Mutating a nanobody against the spore protein Tlp

An arginine projected from a helix of Tlp, a small, acid-soluble spore protein of Bacillus pumilus, into a site it shared with a leucine, isoleucines and several acidic residues. A nanobody was varied against this site, and each variant was compared with the best design so far, the baseline. All structures were computer models, and binding effects were predicted from them rather than measured.

Target sequence: MNEKSYQSNPDDRSDNVEKLQDMIENTLDNIDESEAAMALSTDQEKQMIKQKNENRKMSIDAMRSEIKDEEAARKNGYTE

Starting nanobody, numbered sequentially along the chain: QVQLVESGGGLVQPGGSLRLSCAASGFYFDDRAMTWVRQAPGKGPEWIATILDLDTTYYADSTKGRFTISRDNAKNTLYLQMTSLKPEDTALYYCARARYKDYRSTNAEYRGPGTQVTVSS

That arginine, target R64, initially formed a salt bridge with binder D31 in CDR1. In the same loop, Y28 lay against target L28, I31 and K57, while R32 paired with target D29 and D32. In CDR3, R99 and K101 paired with target E25 and D22 respectively, and Y100 rested on target Q21 and E25.

For the binder carrying Y100->E, predicted association with the target was probably disfavored relative to the baseline. The glutamate kept a backbone hydrogen bond to target E25 and gained a salt bridge with R64, but it gave up the ring's packing and brought negative charge close to E25. Those costs may have outweighed the new bridge, and Y100 stayed.

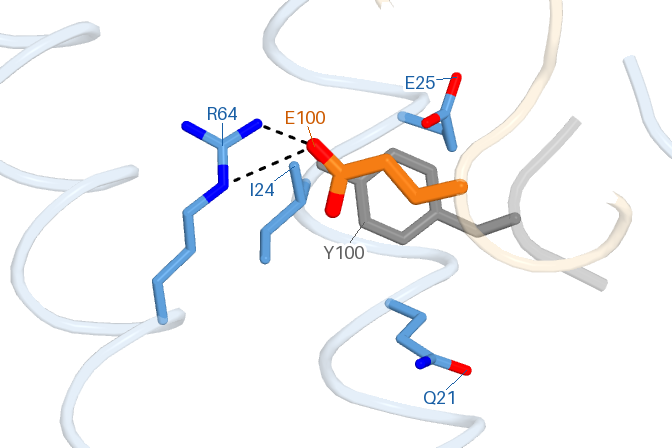
Y100->E beside target Q21, E25 and R64, with the old side chain gray, the new one orange and target residues blue. Each close-up shows one of several predicted models, with close polar atoms joined by dashes; only those that persist from model to model count as bonds in the text.

As far as predicted binding went, A33->F with K101->T was strongly detrimental. Binder A33 had made no steady target contact, whereas K101 had paired with target D22. The variant could not be placed reliably on the target, and neither mutation could be blamed alone. Both were dropped.

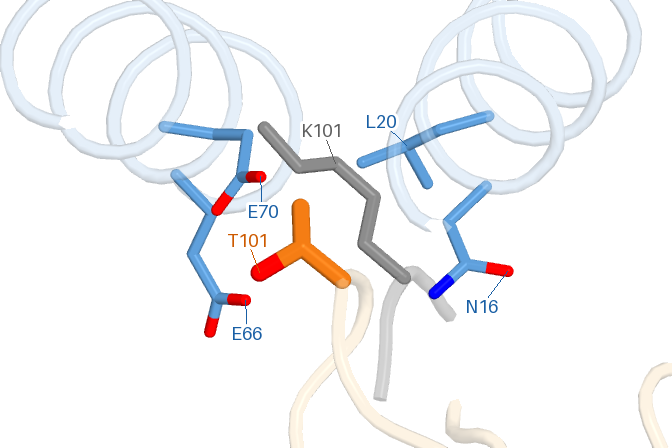
K101->T, with the old binder overlaid on the new pose, near target N16, L20, E66 and E70.

The binder was modified through Y100->E and K101->T, and its predicted affinity fell sharply. No dependable pose emerged, and the pair was discarded. Removing a ring and a positive charge while adding an acid plausibly made CDR3 a poor partner for target D22 and E25.

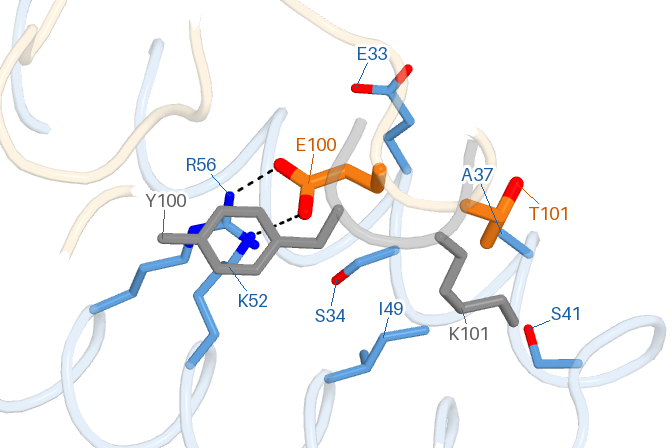
Y100->E and K101->T, with the old binder overlaid on the new pose, near target E33, K52 and R56.

Owing to K101->H, the complex was predicted to weaken. The pose was again uncertain, but this time position 101 alone had changed. Histidine is shorter than lysine and mostly uncharged at neutral pH, so it probably could not replace the salt bridge to target D22. The starting design remained the baseline.

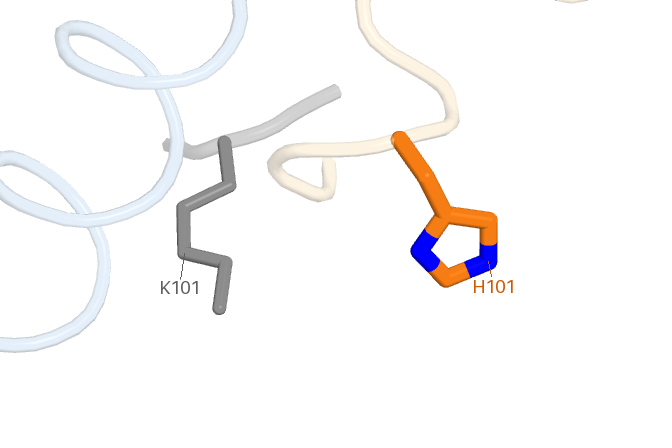
K101->H, with the old binder overlaid on the new pose and no target residue close enough to draw.

With D31->P and R99->K, modelled association was favored over the baseline. Proline kept the packing on target L28, I60 and R64 while removing a negative charge near target D61. The bridge from position 31 to R64 disappeared, but binder D30 and D53 paired with that arginine in a shifted pose, and binder L54 reached target K68. K99 only grazed target E25, where R99 had formed a salt bridge. Relief of repulsion may have helped, although the mutations were not separated here. Both were carried forward.

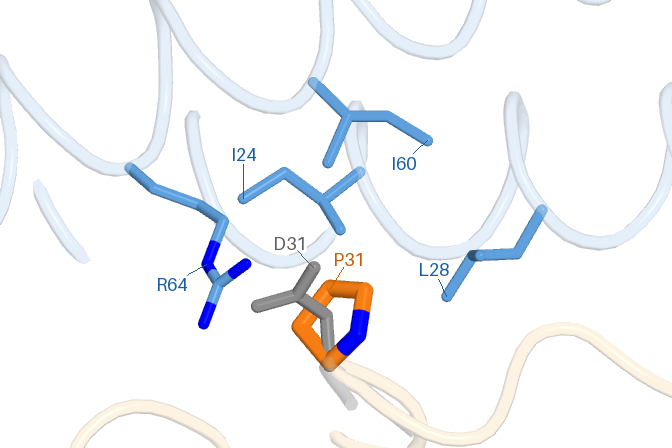
D31->P, with the old binder overlaid on the new pose, near target L28, I60 and R64.

For predicted binding, Y28->W with T57->L was slightly beneficial. Where tyrosine had touched target L28 and K57, the larger tryptophan lay across K57, I60 and D61. Binder position 57 made no steady contact before or after. The pose moved, breaking the bridges from binder D30 to target R64 and from binder R32 to target D29, which perhaps limited the gain. This variant became the baseline.

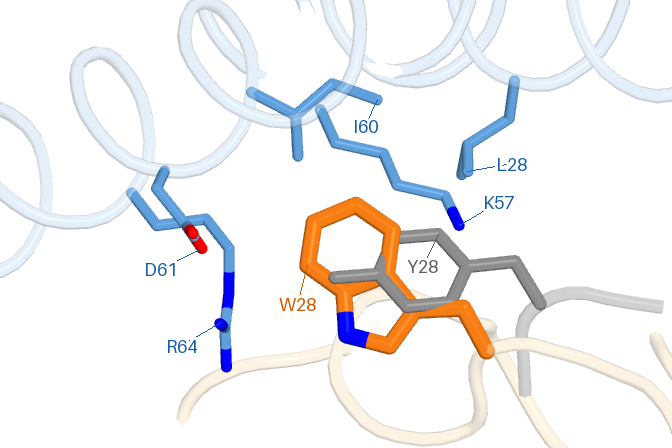
Y28->W among target L28, K57, I60, D61 and R64.

When the binder received W28->E and D30->S, its computed affinity fell. E28 formed a salt bridge with target K57 but sat near the like charge of target E35 and lacked the ring's packing on I60 and D61. Binder position 30 stayed marginal. Lost aromatic packing was a plausible cause, though not an isolated one, and neither mutation was kept.

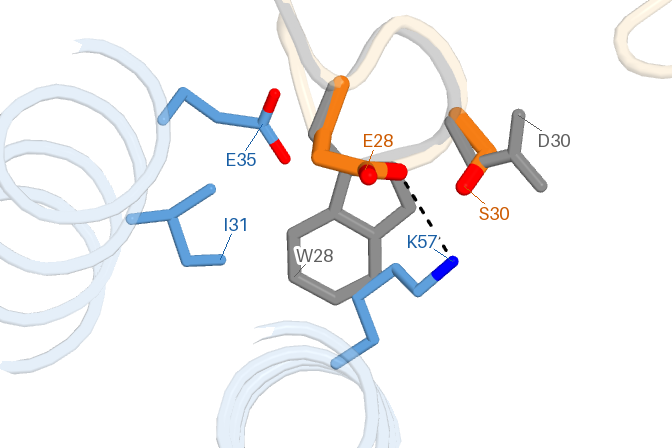
W28->E and D30->S, with the old binder overlaid on the new pose, near target I31, E35 and K57.

After the reversal W28->Y, the complex was predicted to hold about as well as before. Tyrosine returned to target L28 and K57, and the bridges to target R64 and D29 re-formed. The two aromatic residues seemed to support different but comparable sets of contacts, and W28 stayed.

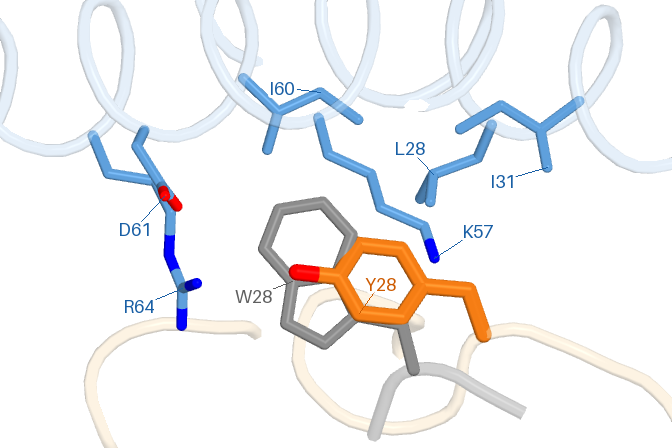
W28->Y among target L28, I31, K57, I60 and D61.

For the binder carrying L57->T, predicted association was on par with the baseline. Threonine brushed target K4 and Q7 where leucine had no steady partner, and nearby binder residues picked up contacts with target S5, D11 and R13. L57 was retained. Neither single reversal had a clear cost, so the earlier slight gain could not be assigned to either position.

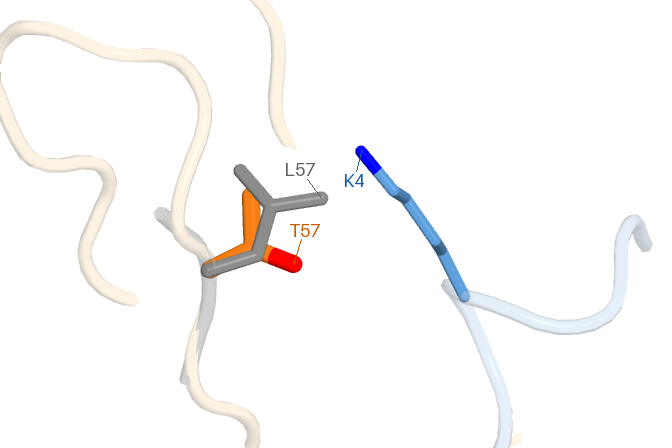
L57->T, with the old binder overlaid on the new pose, near target K4.

In terms of predicted binding, P31->R was beneficial. Arginine preserved the packing on target L28 and I60, also lay against R64, and formed a salt bridge with D61. Its long hydrocarbon stem and charged tip apparently suited a nonpolar patch bordered by an acid, despite the nearby positive charge of R64. As the pose shifted, binder R32 regained target D29, and binder Y100 added a backbone hydrogen bond to target R13. R31 joined the baseline.

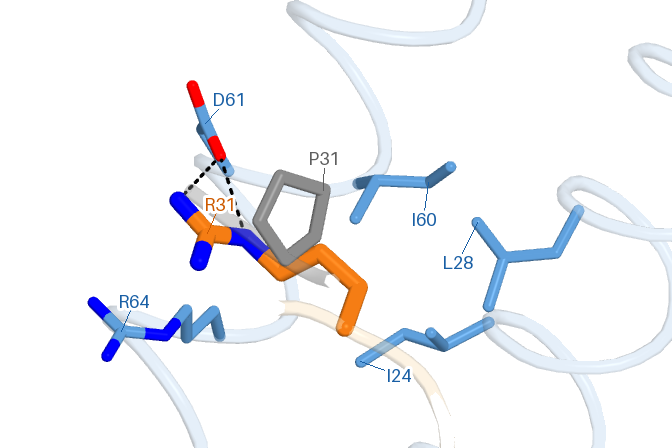
P31->R among target L28, I60, D61 and R64.

The binder was altered through Y100->F, and its expected affinity held steady. Phenylalanine still rested on target Q21 and E25 and kept the backbone hydrogen bond to R13, though not the one to E25. The tyrosine hydroxyl therefore seemed dispensable, but the baseline was left unchanged.

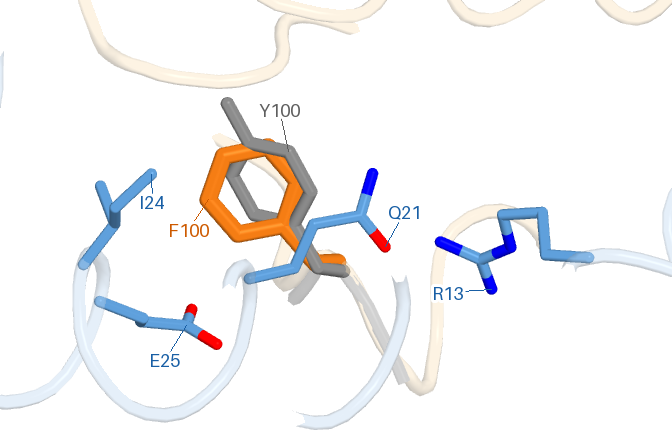
Y100->F beside target R13, Q21, I24 and E25.

Owing to R31->V and R32->K, the modelled complex weakened greatly. The two arginines had packed against target L28 and supplied bridges to D61, D29 and D32, and without them no reliable pose was found. Valine lacks arginine's reach and charge, while lysine offers fewer hydrogen bonds, so either change could have contributed. Both were rejected.

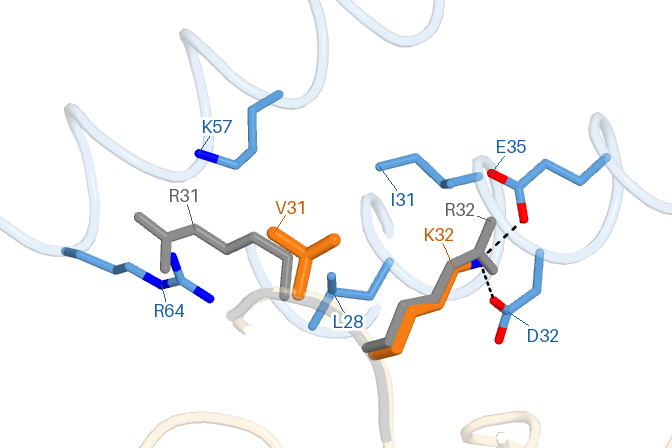
R31->V and R32->K, with the old binder overlaid on the new pose, near target L28, D32, K57 and R64.

With R32->V and L52->Y, predicted association was heavily disfavored relative to the baseline. Valine could not reproduce the bridges to target D29 and D32, and tyrosine added bulk where leucine had only skimmed target R13 and Q21. The uncertain pose left the cause open, although both variants lacking R32 had fared badly. The baseline stood.

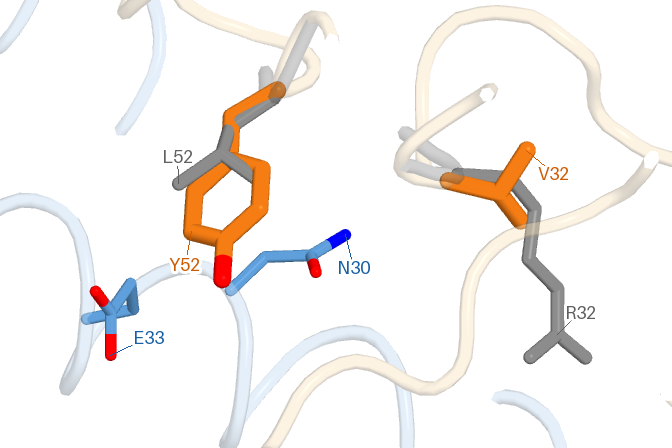
R32->V and L52->Y, with the old binder overlaid on the new pose, near target N30 and E33.

As far as computed binding went, Y100->W was neutral. The larger ring extended its packing from target Q21 and E25 to E18 and D22, and it hydrogen-bonded to D22. However, the pose shifted, and binder R31 lost its bridge to target D61 while R32 lost its hydrogen bond to the backbone of target L28. Gains and losses apparently cancelled, and Y100 remained.

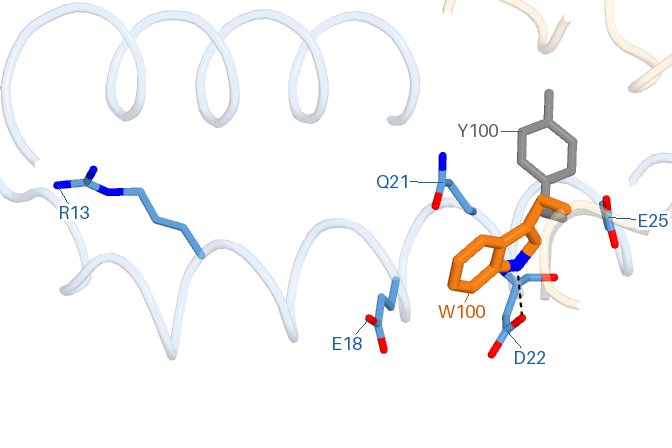
Y100->W beside target E18, Q21, D22 and E25.

When R31->F and Y103->R were introduced, predicted affinity dropped steeply. Phenylalanine touched target I60 and R64 but lost L28 and the bridge to D61. Binder R103 merely grazed target Q21, whereas Y103 had rested on D11, and binder L54 lost its packing on target R64 and I67. Either mutation might have driven the decline, and neither was kept.

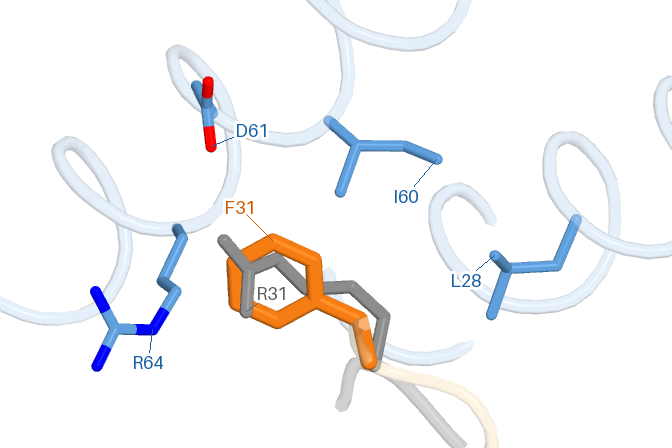
R31->F among target L28, I60, D61 and R64.

Owing to K99->R, the complex was expected to weaken. Arginine added a salt bridge to target E25, which lysine had simply lain against, but the pose moved, and binder W28 lost target I60 while R31 lost target L28. A local gain in CDR3 thus seemed to cost packing in CDR1. K99 stayed, and the result suggested that it had contributed to the earlier paired improvement.

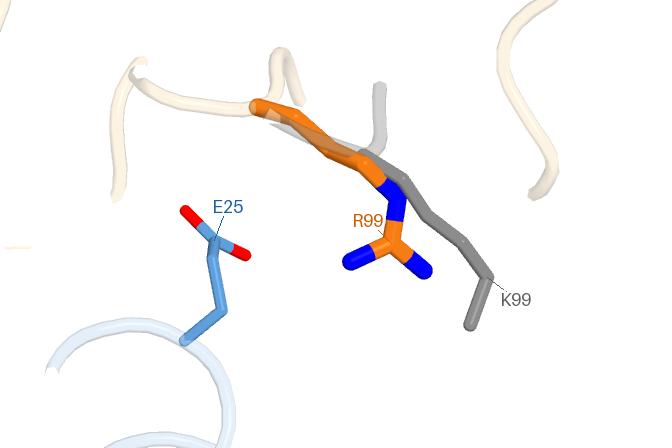
K99->R beside target E25.

The best design overall carried Y28->W, D31->R, T57->L and R99->K. It was predicted to bind far better than the starting nanobody, with moderate confidence in the modelled interface.

Final sequence: QVQLVESGGGLVQPGGSLRLSCAASGFWFDRRAMTWVRQAPGKGPEWIATILDLDTLYYADSTKGRFTISRDNAKNTLYLQMTSLKPEDTALYYCARAKYKDYRSTNAEYRGPGTQVTVSS

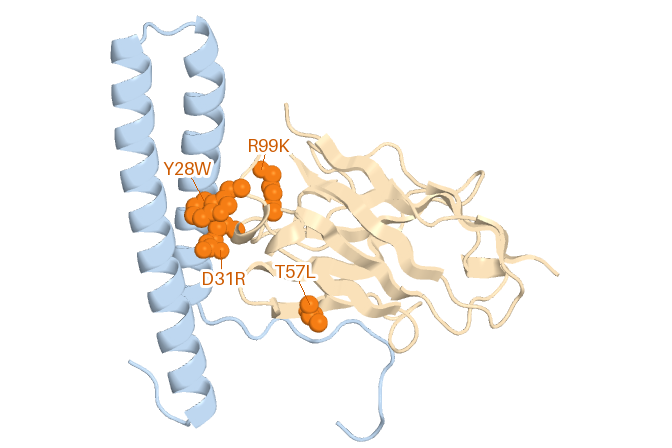
The final complex, with the target pale blue, the binder pale orange and side chains that differ from the start as orange spheres.

The predictions favored a binder whose CDR1 covered target L28 and I60 while pairing with the surrounding acids. That meant tryptophan or tyrosine at position 28, arginine at 31 within reach of target D61, and arginine at 32 facing target D29 and D32. In CDR2, D53 and L54 met target R64, though neither was varied, and position 57 accepted leucine or threonine. In CDR3, the models preferred lysine at 99, an aromatic ring at 100 over target Q21 and E25, and the original lysine at 101. They disfavored variants that put acids at 28 or 100, replaced R32 or K101, or gained a salt bridge at the expense of CDR1 packing.